# Minibinder design against a Streptomyces transferase

The target was a transferase from Streptomyces, or possibly one domain of it.

Target sequence: MCYCPDVVAHHHPAVGRRPHRTALIRRNEVLTAWLRRPLPVAVRRTWALAADARHDSGARRALRGALVRIPAALRTRTPLPDHVEKAVRLVEGASS

Starting binder sequence: PSPREVAERVAAILDEHPDDPFARDRALERLFAELPGADDFNLLARRSDSPDPDALVRTVFAVDEDGNILILVDIDEDGNILRIDAN

Predicted starting complex, target first:
Amino acid sequence: MCYCPDVVAHHHPAVGRRPHRTALIRRNEVLTAWLRRPLPVAVRRTWALAADARHDSGARRALRGALVRIPAALRTRTPLPDHVEKAVRLVEGASS
Amino acid sequence: PSPREVAERVAAILDEHPDDPFARDRALERLFAELPGADDFNLLARRSDSPDPDALVRTVFAVDEDGNILILVDIDEDGNILRIDAN
Repeated sequence: MCYCPDVVAHHHPAVGRRPHRTALIRRNEVLTAWLRRPLPVAVRRTWALAADARHDSGARRALRGALVRIPAALRTRTPLPDHVEKAVRLVEGASS
Repeated sequence: PSPREVAERVAAILDEHPDDPFARDRALERLFAELPGADDFNLLARRSDSPDPDALVRTVFAVDEDGNILILVDIDEDGNILRIDAN
């Protein structure tokens, strides 16, 4: 098997997954906000993803996947308690 | 469990559930229920301060009932643990 038309198979299965993995991570971050964060935060994150989707196909894929799944997130929505939300905001470096 | 054991289990959970954030969060909830003092947890993804502006870092952390961070784990897109902070 010294002539392999798929040289990519030796080096690329993990690398070829990075754009797909990035899109899933972004999609899941938006969904987590709809599940656990204040609604204004969830809206802002969805908006930010939508802005990127105008020029990034990975962001577009992430946005489509998030929009389809938001109803499921809302059905099981469990907002963080205030003391946990404060900790999250400290980690994000944001204030509200 | 030790901070490294917790971080390795977090990384495994993220790798096991790349496309199902609900299953991921249920698994994280079970993990952090084993951590003494943990009241809740959260996960977020952000661009790190790394030279690659497109690189994402996932931060998973657990807090106590007073909002103090008990453990914080940073994990890159490939599942490598970048940082473990524990108190």

All structures and outcomes described here are predictions from a structural model, and none was verified by measurement.

## 1. D to T at position 25

Changing D to T at position 25 in the binder produced much looser predicted binding than that of the starting design, which remained the incumbent. D25, in the binder's second helix, had only grazed target L35, and the variant could not be placed reliably on the target. So faint a contact hardly explained the loss. Threonine branches close to the backbone and may have sat poorly in the helix.

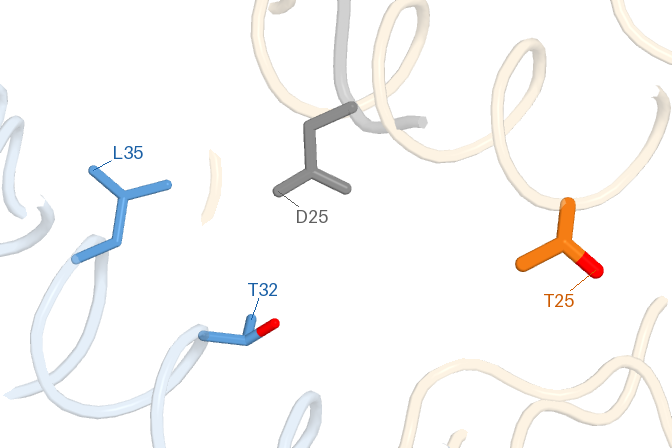
D to T at position 25, overlaid on the earlier design's pose near target T32 and L35, with the old side chain gray, the new one orange and target residues blue. These views use one predicted model apiece and draw its polar contacts as dashes; a bond that most other predictions lack is treated as absent in the text.

## 2. R to K at position 46 and R to M at position 58

In the variant with R to K at position 46 and R to M at position 58, the modelled interaction with the target was weakened. Binder R46, on the first strand, had no consistent partner on the target, while R58, on the second, had rested against target I25. The variant's placement was uncertain, and the cost could not be assigned to either mutation. Neither was kept.

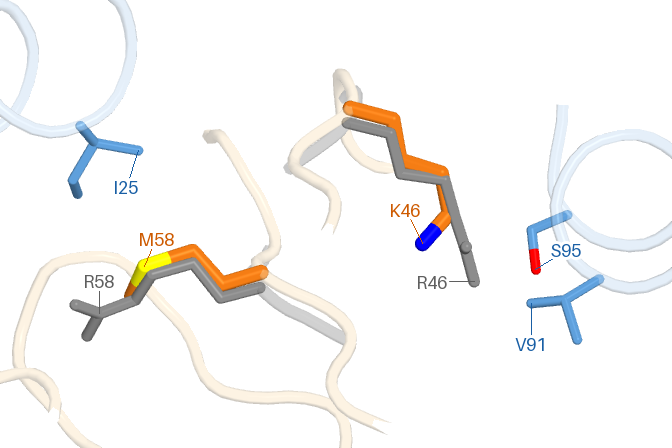
R to K at position 46 and R to M at position 58, with target I25, V91 and S95.

## 3. R to M at position 46

Judged against the incumbent, the variant with R to M at position 46 had a looser predicted hold on the target and was dropped. Unlike the arginine, the methionine reached target E92 and S95, and binder L44 gained contact with target V88. These gains did not explain the result, although the methionine's new neighbors were polar and probably offered little reward for a nonpolar side chain.

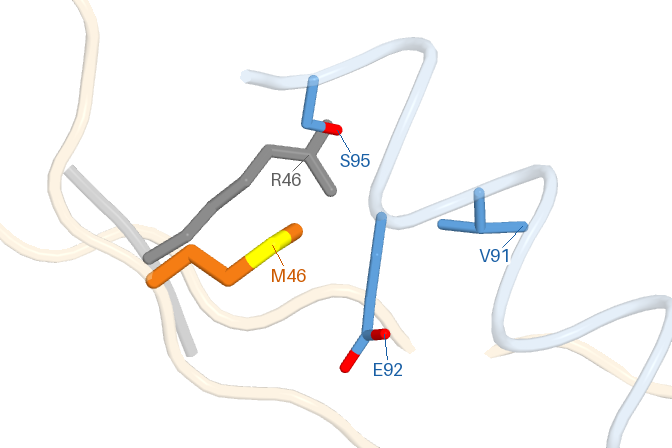
R to M at position 46, with target V91, E92 and S95.

## 4. R to L at position 46 and F to Y at position 61

Introducing R to L at position 46 and F to Y at position 61 greatly decreased the binder's computed affinity, and the incumbent stayed. Binder F61, on the second strand, had lain against target A87, V88 and V91, a nonpolar patch on one helix. The variant had no dependable bound arrangement. Tyrosine's hydroxyl may have been unwelcome on that patch, but the mutation at position 46 could also have been responsible.

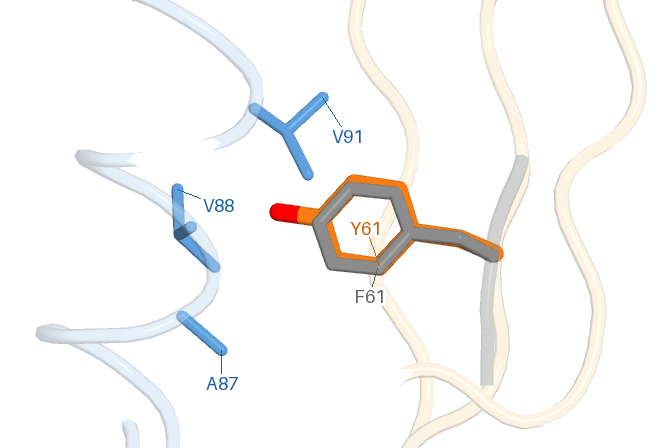
F to Y at position 61, with target A87, V88 and V91.

## 5. F to E at position 61

Changing F to E at position 61, when compared with the incumbent, produced much looser predicted binding and was rejected. The model could no longer position the binder with confidence. Glutamate put a charge where the ring had covered target A87, V88 and V91, none of which could compensate it for lost hydration. This mutation came alone, and it suggested that the patch needed a hydrophobic partner.

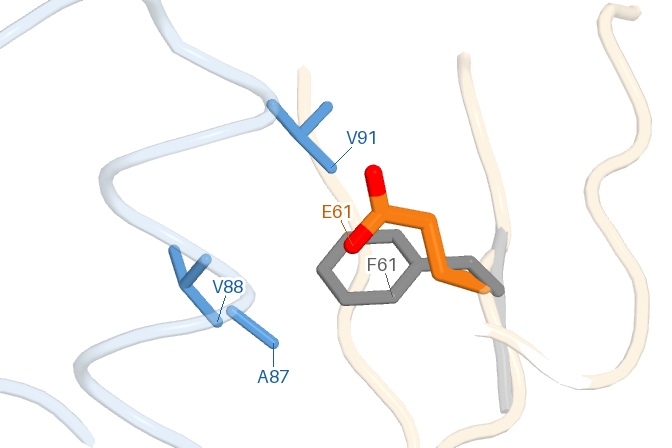
F to E at position 61, overlaid on the earlier design's pose beside target A87, V88 and V91.

## 6. R to E at position 24 and F to W at position 41

In the variant with R to E at position 24 and F to W at position 41, the predicted interaction was weakened, so neither mutation was retained. Binder R24, in the second helix, had hydrogen-bonded to target T32. Binder F41, on the first strand, had brushed target R36, L80 and V84. With no trustworthy pose for the variant, the effects of the reversed charge and the larger ring could not be separated.

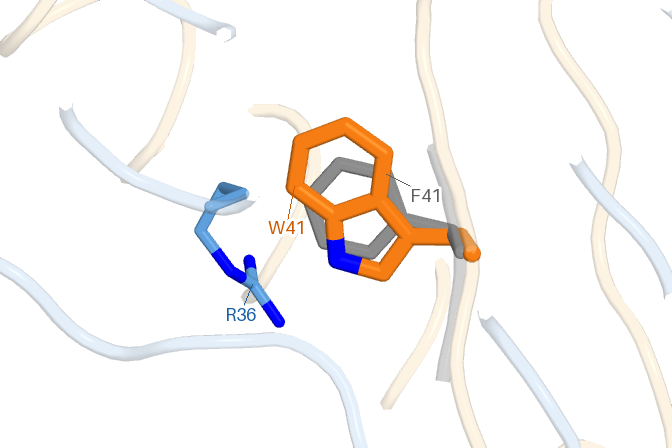
F to W at position 41, with target R36.

## 7. E to D at position 77

Judged against the incumbent, the variant with E to D at position 77 had a looser modelled hold and was set aside. From a binder loop, E77 had formed a backbone hydrogen bond with target R21 and a hydrogen bond with T22, while leaning against T22 and I25. Aspartate kept the bonds but lost the packing, and binder D19 also lost contact with target L24. Since the charge was unchanged, glutamate's extra methylene was probably what allowed it to bond and pack at once.

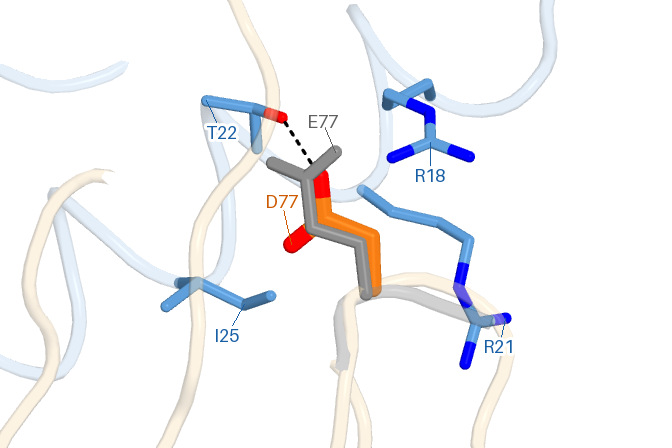
E to D at position 77, with target R18, R21, T22 and I25.

## 8. R to A at position 58

Introducing R to A at position 58 sharply decreased the binder's expected affinity, and the mutation was discarded. Binder R58 had rested on target I25, and the alanine variant's placement was unreliable. Arginine's long aliphatic stem can cover a hydrophobic neighbor that alanine cannot reach. Length may not have been the whole explanation, since the earlier variant with methionine here also fared worse, albeit with a second mutation.

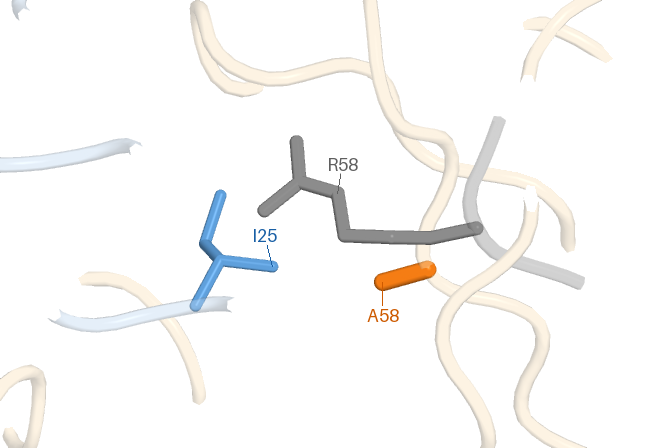
R to A at position 58, with target I25.

## 9. L to S at position 56

Changing L to S at position 56, when compared with the incumbent, produced looser predicted binding, so leucine stayed. Binder L56, on the second strand, had nestled against target T22, I25 and R26. The variant's pose was uncertain, but a small polar serine would plausibly have left this surface uncovered. Together with the results at binder positions 58 and 77, this pointed to target I25 as an important packing site.

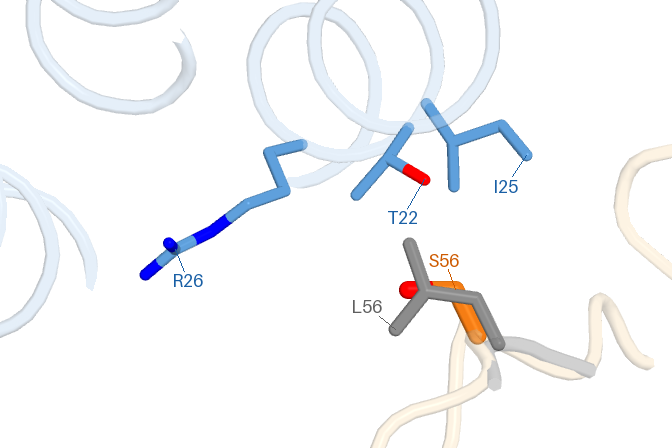
L to S at position 56, with target T22, I25 and R26.

## 10. D to S at position 39

In the variant with D to S at position 39, the predicted interaction was strengthened, and it became the incumbent. Binder D39, on the first strand, had hydrogen-bonded to target H83, whereas serine only skimmed that residue. Binder D19 also lost contact with target L24. The contacts therefore did not account for the gain. One possibility was that a neutral side chain cost less to dehydrate at this spot than a carboxylate.

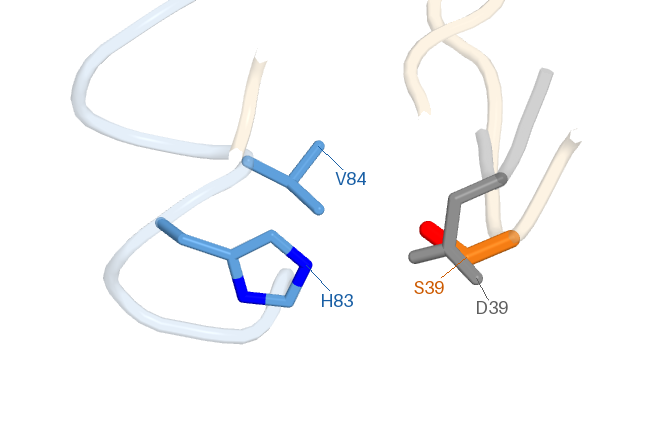
D to S at position 39, with target H83 and V84.

## 11. N to M at position 42

Judged against the incumbent, the variant with N to M at position 42 had a much firmer predicted hold and took its place. In the preceding design, N42 on the binder's first strand had packed only against target V88. Methionine kept that contact and extended to target T32, R36, R37 and L80. Its long, flexible, nonpolar side chain appeared to fill a space bordered by hydrophobic residues and arginine stems, which the short polar asparagine had left open.

Elsewhere, binder D19 regained target L24, binder L44 met target V88, and binder D52 formed a salt bridge with target R17.

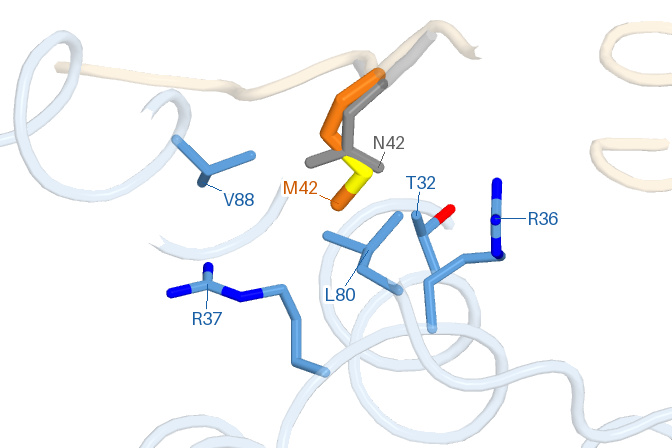
N to M at position 42, with target T32, R36, R37, L80 and V88.

## 12. F to W at position 41

Introducing F to W at position 41, this time alone, decreased the binder's computed affinity, and it was not kept. Phenylalanine had lightly touched target R36 and L80, and tryptophan retained only the light touch on R36. Binder F22, M42 and L44 lost their contacts with target A73, R36 and E92, respectively. The larger ring may have disturbed this packing, at a cost not repaid by a new hydrogen bond from binder S39 to target H83 or a salt bridge from binder D52 to target R18.

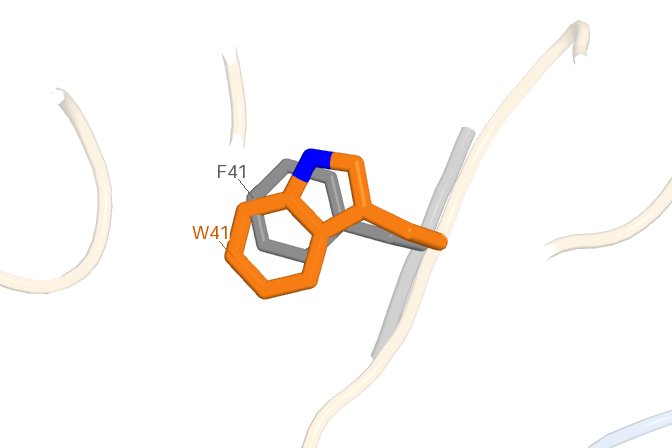
F to W at position 41, with no target residue near enough to be drawn.

## 13. R to Q at position 24 and D to G at position 40

Changing R to Q at position 24 and D to G at position 40 produced tighter predicted binding than the incumbent's, and both mutations were carried forward. Binder Q24 gave up the arginine's hydrogen bond to target T32 and only grazed target N28. On the first strand, binder G40 lost the aspartate's salt bridge with target R36 and most of its contact with target V84.

However, binder D25 now formed a salt bridge with target R36 and settled against target L35. Binder S39 hydrogen-bonded to target H83, while binder E65 lost its backbone hydrogen bond to that residue. The handover of target R36 to D25 may have allowed a better fit, but neither mutation could be credited individually.

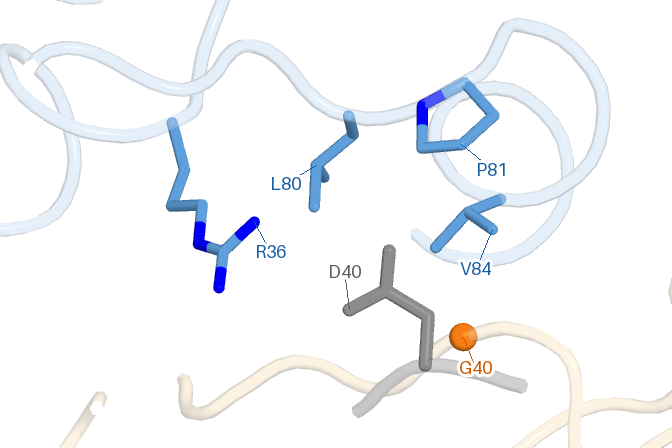
D to G at position 40, with target R36, L80, P81 and V84.

## 14. D to Q at position 25 and S to A at position 39

In the variant with D to Q at position 25 and S to A at position 39, the modelled interaction was preserved, and the incumbent stayed. Binder Q25 still lay against target L35 and replaced the salt bridge to target R36 with a hydrogen bond and packing. Binder A39 remained hydrogen-bonded to target H83, through a backbone bond. Neither the charge at position 25 nor the hydroxyl at position 39 seemed essential, although opposing effects could have cancelled.

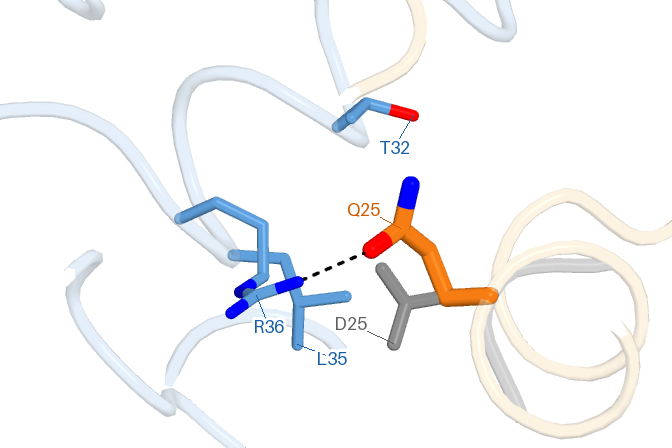
D to Q at position 25, with target T32, L35 and R36.

## 15. R to E at position 47

Judged against the incumbent, the variant with R to E at position 47 had a predicted hold that was neither firmer nor looser, and it was not adopted. Binder R47, on the first strand, had placed its positive charge near that of target R26. Glutamate removed the apparent repulsion but found no lasting partner on the target. Water may have screened these charges enough to make the sign unimportant.

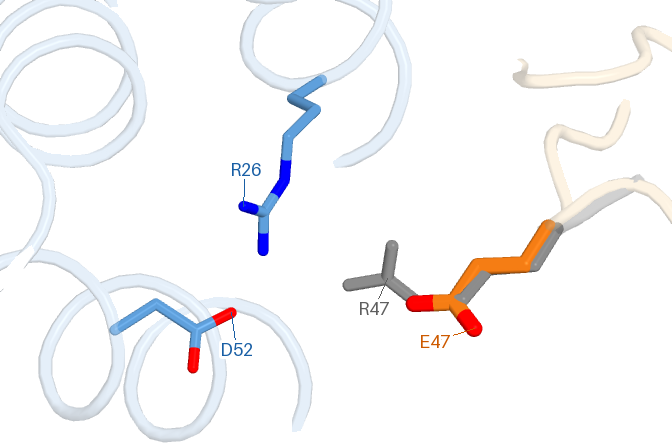
R to E at position 47, with target R26 and D52.

## 16. Q to M at position 24

Introducing Q to M at position 24 left the binder's expected affinity essentially unchanged, and the incumbent remained. Both side chains made only glancing contact with target N28. In contrast to position 42, this site apparently gave methionine little surface to cover.

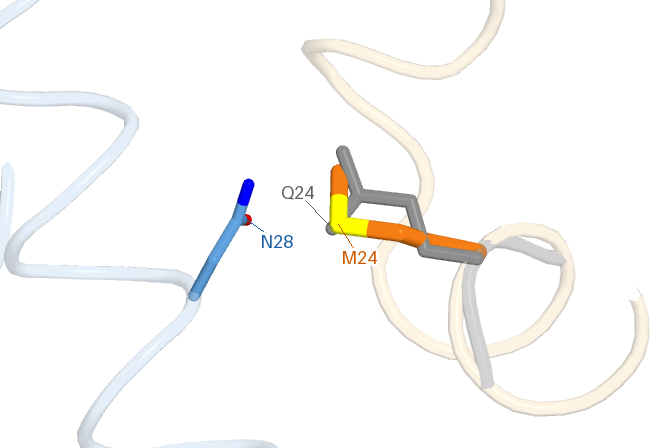
Q to M at position 24, with target N28.

## The final design

The best design was variant 13, which was predicted to bind far better than the start, with a confidently modelled interface. It carried R to Q at position 24, D to S at position 39, D to G at position 40 and N to M at position 42.

Final binder sequence: PSPREVAERVAAILDEHPDDPFAQDRALERLFAELPGASGFMLLARRSDSPDPDALVRTVFAVDEDGNILILVDIDEDGNILRIDAN

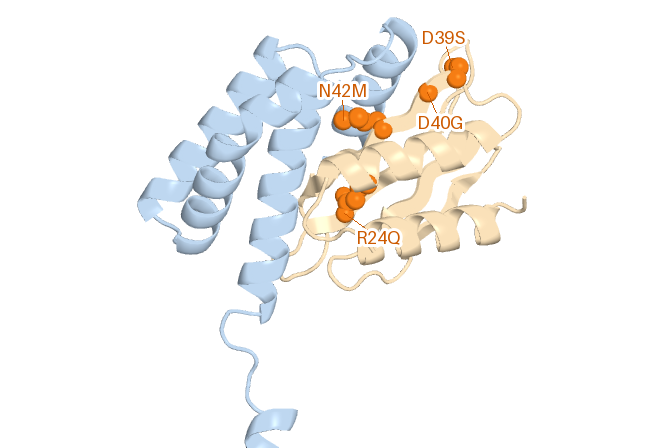
The whole final complex, with the target pale blue, the binder pale orange and the side chains that differ from the start as orange spheres.

## What the predictions favored

The predictions favored close nonpolar packing on the target's helices. The clearest gain came from a long hydrophobic side chain at binder position 42, reaching target T32, R36, R37, L80 and V88. Target A87, V88 and V91 favored phenylalanine at binder position 61. The surface around target T22 and I25 favored binder L56, R58 and E77, each of which lost predicted affinity when shortened. Binder P21, F22 and L44 also packed against the target, but were never varied.

Polar contacts appeared more negotiable. Binder position 39 favored a small neutral residue near target H83. At position 25, aspartate or glutamine could engage target L35 and R36 in the background with Q24 and G40. Swapping Q for M at position 24 or reversing the charge at position 47 made little predicted difference.

The predictions argued against a charge at binder position 61, threonine at 25, tryptophan at 41 and small side chains at 56 or 58. They also favored leaving binder R46 alone, since every variant that replaced it fared worse, even one that added contacts.